# Swapping side chains in a nanobody against a bacterial metallopeptidase family protein

The target is a bacterial metallopeptidase family protein, or possibly one domain of it: MTPEEFEKLVGKAVKSLPKFFKSKMQNVIVVIAEAPDRAQLRRFGRNLLGLYEGVPLLDRGAGYSGAMPDKITIFKNNIEERCSGVDEIEAEVRHVVMHEIAHHFGIDDDELHQKGLY

The starting nanobody, numbered sequentially along its chain, is: QVQLVESGGGLVQAGGSLRLSCAASGFTFSDYIMAWYRQAPGKQRELVAAIGQFPGPEYADFVKGRFTISRGNAKNTVYLQMNSLSVEDTAVYYCATLLFTEYGVAKEYWGQGTQVTVSS

Every structure and every effect on binding described here is computed rather than measured.

## CDR2 and the target loop around Ser65

Round 1 gives the nanobody aspartate in place of Glu58 and isoleucine in place of Val105, for a predicted gain. In CDR2, Glu58 hydrogen-bonds to the backbone of target Ala67 and Met68. The shorter aspartate bonds to the backbone from Ser65 through Ala67 and to the Ser65 side chain, suggesting a closer fit to this loop. In CDR3, Ile105 keeps contact with target Glu7, Val10 and Ile32 and trades Val31 for Val30. This design becomes the reference, the best so far, on which further swaps are made.

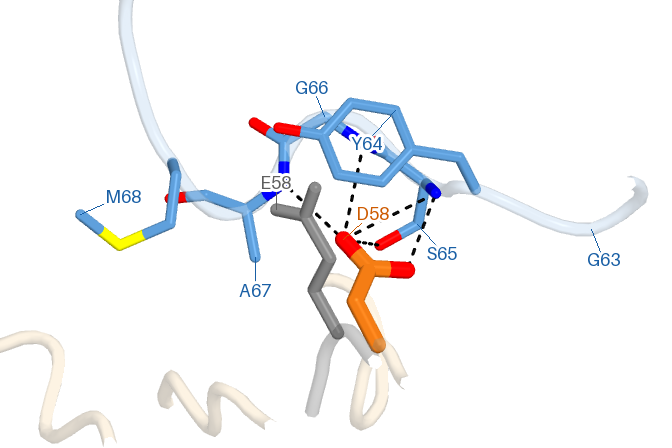
Aspartate (orange) in place of Glu58 (gray), with target residues Gly63 to Met68 in blue. Only one of the repeated predictions is pictured each time, with dashes for its possible hydrogen bonds; the text follows the consensus of the predictions, so the two can differ.

Round 2 puts asparagine in place of Gly56 and threonine in place of Pro57, and predicted binding is stronger. A backbone hydrogen bond to target Ser65 passes from position 56 to 57, while Asn56 rests against target Ala67. Removing proline frees a backbone NH, which may allow this arrangement. Both swaps join the reference.

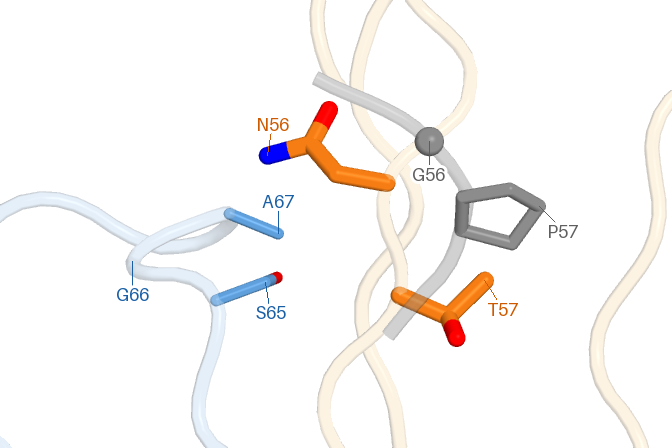
Asparagine and threonine in place of Gly56 and Pro57, beside target Ser65 to Ala67.

Round 3, with alanine in place of Ile33 and glutamine in place of Asp58, is disfavored by the calculation. Alanine loses the CDR1 isoleucine's packing against target Met68 and Pro69. Glutamine keeps the bonds to the target loop's backbone but drops the one to the Ser65 side chain. Either loss could matter, and the reference stands.

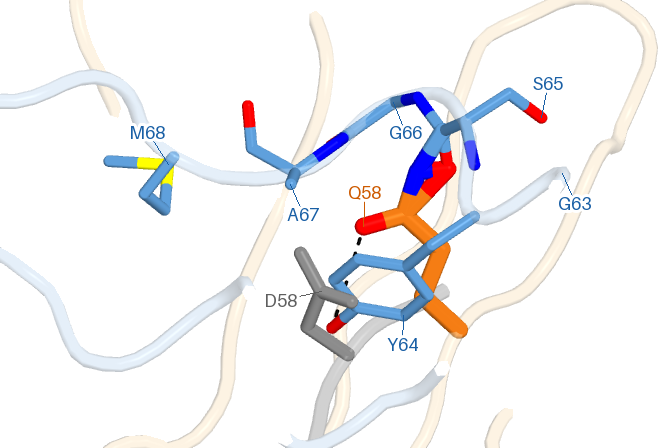
Glutamine in place of Asp58, beside target Gly63 to Met68.

## CDR3 against the target's helix and strand

Round 4 combines proline in place of Ile51, aspartate in place of Leu98, glutamine in place of Ile105 and histidine in place of Lys107. The predicted loss is large, and the swaps are dropped. The variant cannot be placed reliably, so only the old contacts offer clues. Leu98 and Ile105 cover nonpolar target residues, including Ile29 and Val10 respectively, and Lys107 forms a salt bridge with target Glu7. The swaps may disrupt these contacts, or proline may distort the fold.

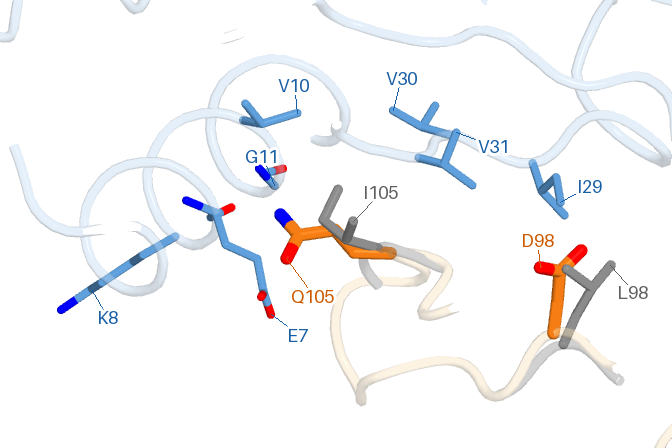
Glutamine and aspartate in place of Ile105 and Leu98, laid onto the earlier pose near target Glu7, Val10 and Ile29.

Round 5 tries leucine in place of Asn56 and histidine in place of Tyr103, which is predicted to diminish binding sharply. Histidine still lies against target Glu7 and Lys8, but leucine only grazes Ser65 and Ala67, and the nanobody's Asp58 loses its hold on target Ser65. The cost may therefore extend beyond the swapped residues. Neither swap is kept.

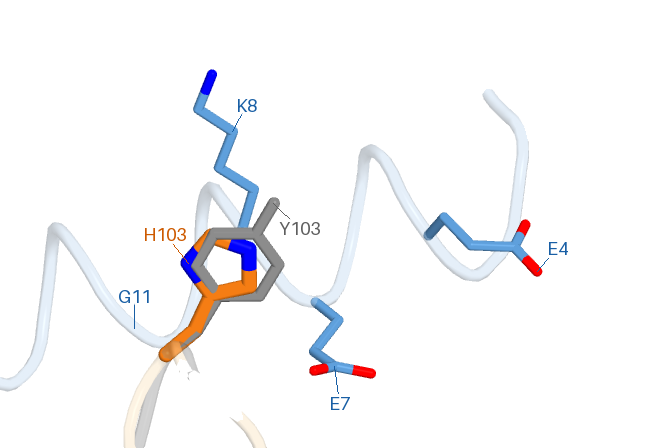
Histidine in place of Tyr103, beside target Glu4, Glu7 and Lys8.

## CDR1 and CDR2 around target Ala67

Round 6 brings arginine in place of Ile33 and glutamate in place of Thr57. Predicted binding is much weaker, leaving the reference unchanged. Arginine merely brushes the target loop where isoleucine packs against Met68 and Pro69, and Glu57 loses the backbone bond to target Ser65. Long, charged side chains seem poorly matched to this uncharged stretch.

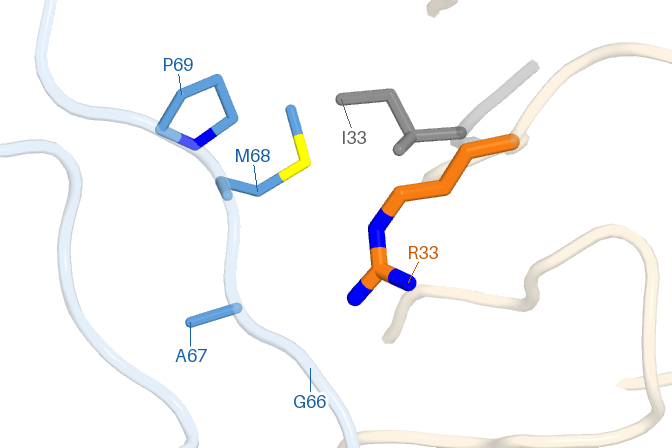
Arginine in place of Ile33, beside target Gly66 to Pro69.

Round 7 introduces serine in place of Ile33, asparagine in place of Leu98, valine in place of Leu99 and asparagine in place of Thr101. The calculation favors the set, which becomes the reference. Ser33 exchanges nonpolar packing for a hydrogen bond to the backbone of target Ala67, plausibly a good use of a small hydroxyl group. Asn98 still touches target Ile29, Asn101 still bonds to target Glu7, and position 99 remains without a lasting contact. The gain comes despite a lost salt bridge between nanobody Glu108 and target Lys71, and no single swap can claim it.

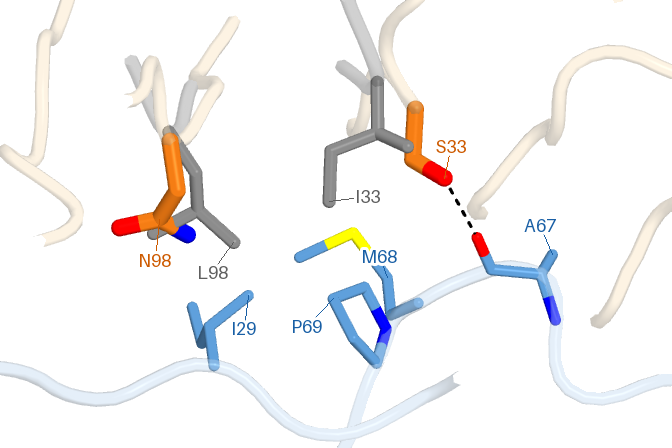
Serine and asparagine in place of Ile33 and Leu98, with target Ile29 and Ala67 to Pro69.

Round 8, with threonine in place of Asp58 and histidine in place of Phe100, is expected to hurt. Threonine bonds to the side chain of target Ser65 but lacks the carboxylate's bonds to the loop backbone. Histidine also gives up the phenylalanine's contact with target Ile29. Both are discarded.

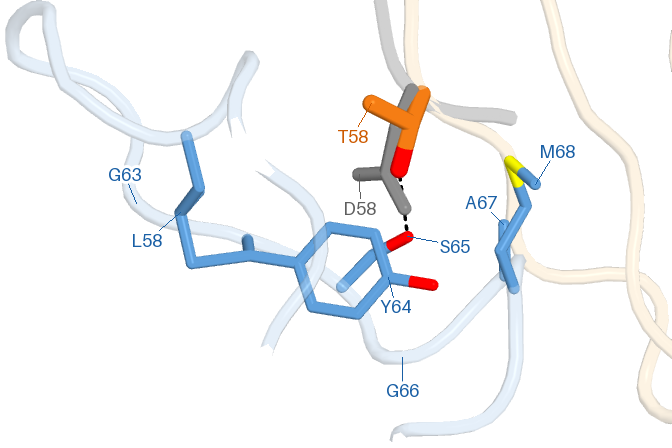
Threonine in place of Asp58, beside target Gly63 to Met68.

Round 9 sets leucine in place of Ser33 and valine in place of Asp58, for a large predicted loss. No trustworthy complex emerges, and the reference stays. Neither new side chain can form hydrogen bonds, so the pair probably forfeits the polar grip on the target backbone around Ala67.

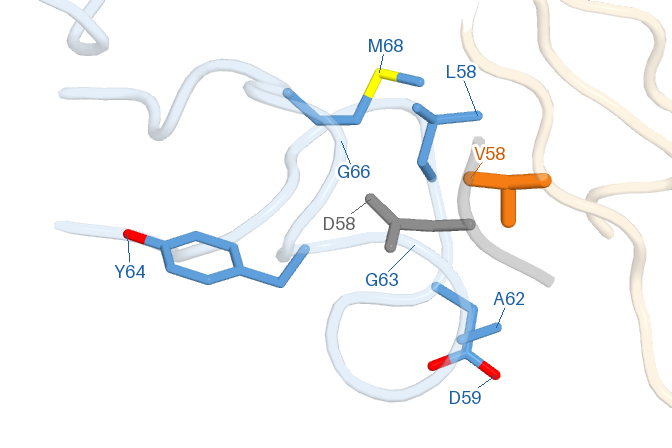
Valine in place of Asp58, with target Tyr64, Gly66 and Met68.

Round 10 uses threonine in place of both Ser33 and Asn56, and predicted binding is weaker. Thr33 keeps the bond to target Ala67 and adds packing against Met68 and Pro69. Thr56, however, loses the asparagine's bond to the backbone of target Ser65, perhaps because its reach is shorter. Extra packing does not ensure a better result, and the pair is set aside.

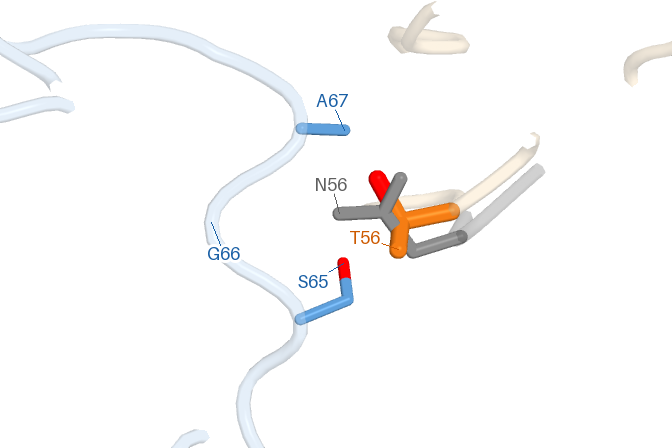
Threonine in place of Asn56, beside target Ser65 to Ala67.

Round 11 tests valine in place of Ser33, phenylalanine in place of Asp58, leucine in place of Asn98 and glycine in place of Tyr103. The set is strongly disfavored by the calculation and is not kept. Without a dependable pose, the cause is uncertain. The swaps remove both the side chains that bond to the backbone of target Ala67 and the ring that covers target Glu4, Glu7 and Lys8.

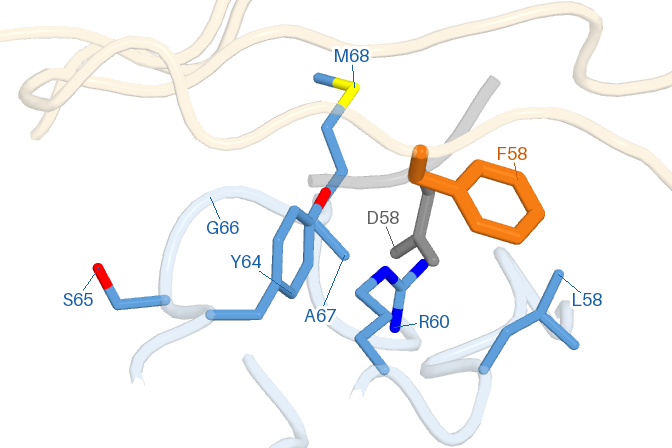
Phenylalanine in place of Asp58, with target Tyr64 to Met68.

## The nonpolar surfaces at target Ile29 and Met68

Round 12 puts aspartate in place of Phe54 and leucine in place of Phe100, a pair predicted to boost binding. Position 54 has no stable target contact before or after, and leucine touches target Ile29 less than phenylalanine does. Nanobody Ser33 gains packing against target Met68, but the contacts do not clearly explain the result. Both swaps enter the reference.

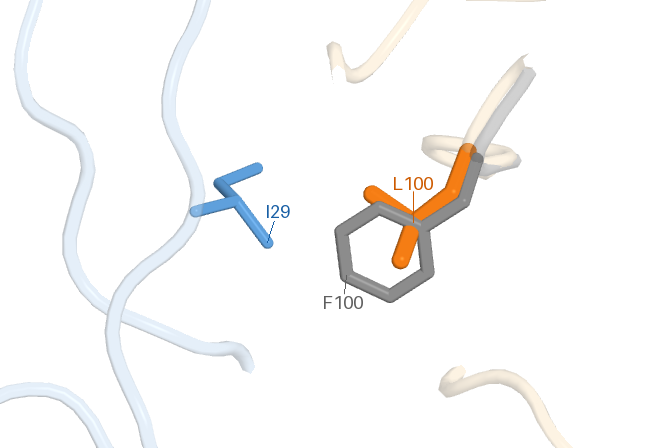
Leucine in place of Phe100, beside target Ile29.

Round 13 has alanine in place of Ser33, glycine in place of Asp54, glutamine in place of Asp58 and valine in place of Ile105. A large predicted loss follows, so the reference holds. Alanine loses the bond to target Ala67, and glutamine bonds to the backbone of target Met68 instead of Ser65 through Ala67. The smaller valine keeps target Val10 and Ile32 but loses Glu7 and Val30. Both parts of the interface appear to loosen.

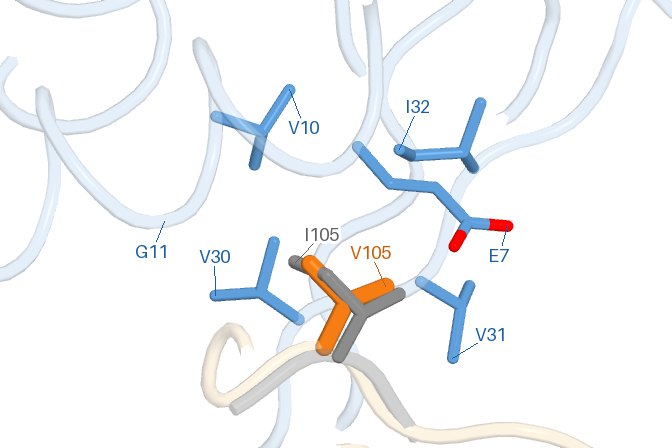
Valine in place of Ile105, with target Glu7, Val10 and Val30 to Ile32.

Round 14, with leucine in place of Ala50 and threonine in place of Gly104, is expected to hurt badly. In the reference, which is retained, Ala50 sits against target Met68 and Gly104 skims target Val30. Larger residues may crowd these spots, though the variant yields no reliable structure to confirm it.

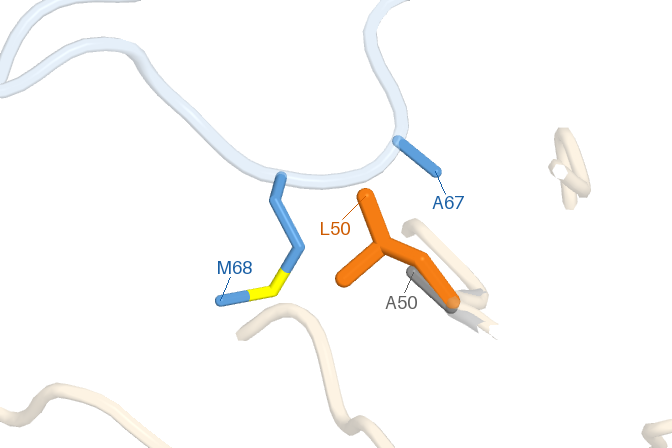
Leucine in place of Ala50, laid onto the earlier pose beside target Ala67 and Met68.

## Hydrogen bonds at target Ser65 and Glu4

Round 15 pairs threonine in place of Asn56 with valine in place of Thr57, giving a predicted loss. Thr56 still meets target Ala67, but both positions lose their hydrogen bonds to target Ser65. As in round 10, threonine seems unable to stand in for the longer amide. The reference is unchanged.

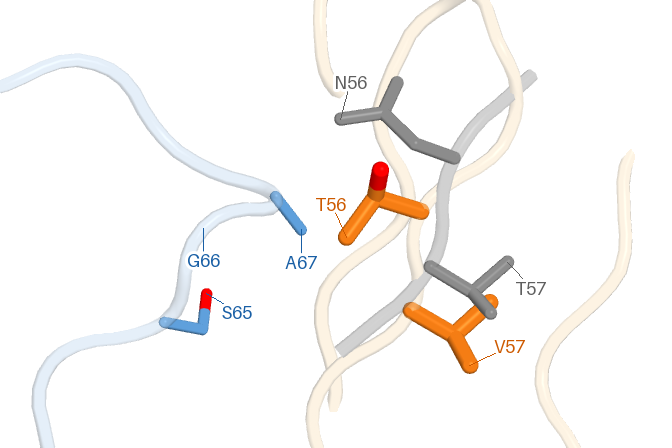
Threonine and valine in place of Asn56 and Thr57, beside target Ser65 to Ala67.

Round 16 tries tryptophan in place of Ile51 and phenylalanine in place of Tyr103, and predicted binding is far weaker. Lacking the hydroxyl, the ring at 103 keeps target Glu7 and Lys8 but loses its bond and packing with Glu4. Tryptophan, like isoleucine, hardly reaches the target, yet its bulk may disturb CDR2, where Asp58 loses its bond to target Gly66. Neither swap is carried forward.

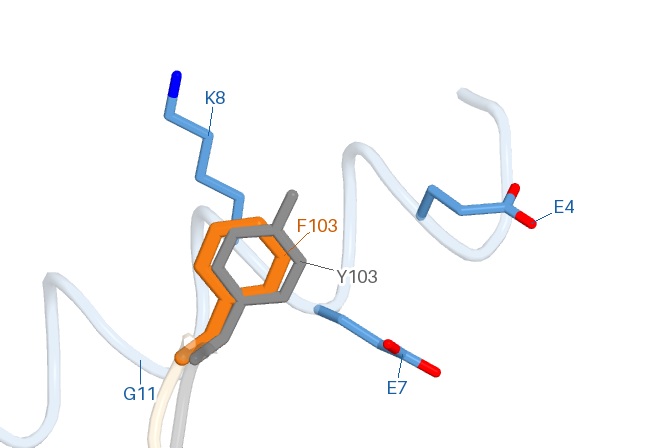
Phenylalanine in place of Tyr103, beside target Glu4, Glu7 and Lys8.

Round 17 gives the nanobody glutamate in place of Asp58 and aspartate in place of Tyr59. The calculation strongly disfavors the pair, and it is dropped. The pose shifts, Glu58 scarcely reaches target Ser65, and nanobody Asn56 loses its bonds to that residue. Position 59 also loses a faint contact with target Leu57. Glutamate preserves the charge, so length may matter at 58, although the neighboring swap could also be responsible.

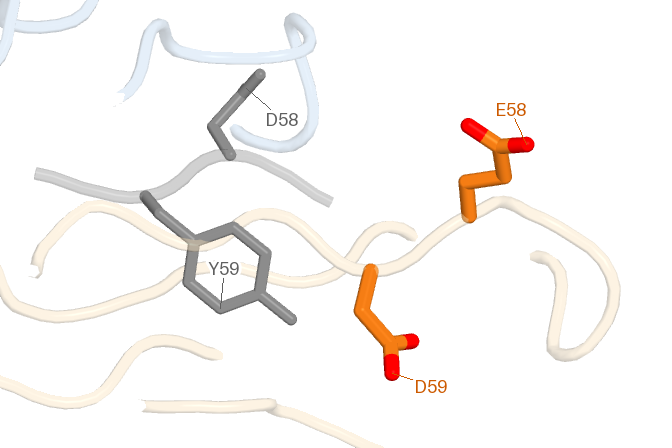
Glutamate and aspartate in place of Asp58 and Tyr59, with the old binder laid onto the new pose.

## The whole interface

The best design is the reference from round 12, which carries the swaps of rounds 1, 2, 7 and 12. Its interface is modelled with confidence, and its predicted binding is much stronger than that of the starting nanobody.

Its sequence is: QVQLVESGGGLVQAGGSLRLSCAASGFTFSDYSMAWYRQAPGKQRELVAAIGQDPNTDYADFVKGRFTISRGNAKNTVYLQMNSLSVEDTAVYYCATNVLNEYGIAKEYWGQGTQVTVSS

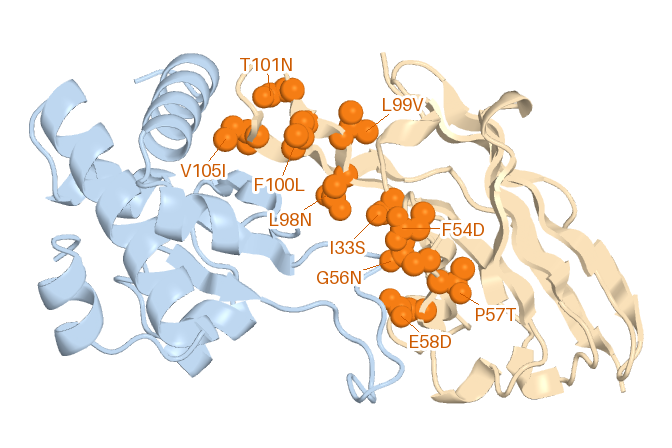
The final complex, with the target pale blue, the nanobody pale orange and side chains that differ from the start as orange spheres.

Along the target loop from Ser65 to Ala67, the predictions favor compact hydrogen-bonding residues on the nanobody: Ser33, Asn56 and Asp58, supported by the backbone of Thr57. Small Ala35 and Ala50 accommodate target Met68.

At the target's helix and strand, the favored design uses an aromatic ring with a hydroxyl at 103 for Glu4, and nonpolar Ile105 for Val10, Val30 and Ile32. Its polar Asn101 and positive Lys107 engage target Glu7, while Ala106 pairs backbone to backbone with target Val30.

Because swaps always come in groups, preferences at single positions remain inferences. The predictions disfavor every combination that replaces nanobody Asp58, Asn56 or Tyr103, as well as those that add bulk at 33, 50 or 51 or put a polar side chain at 105.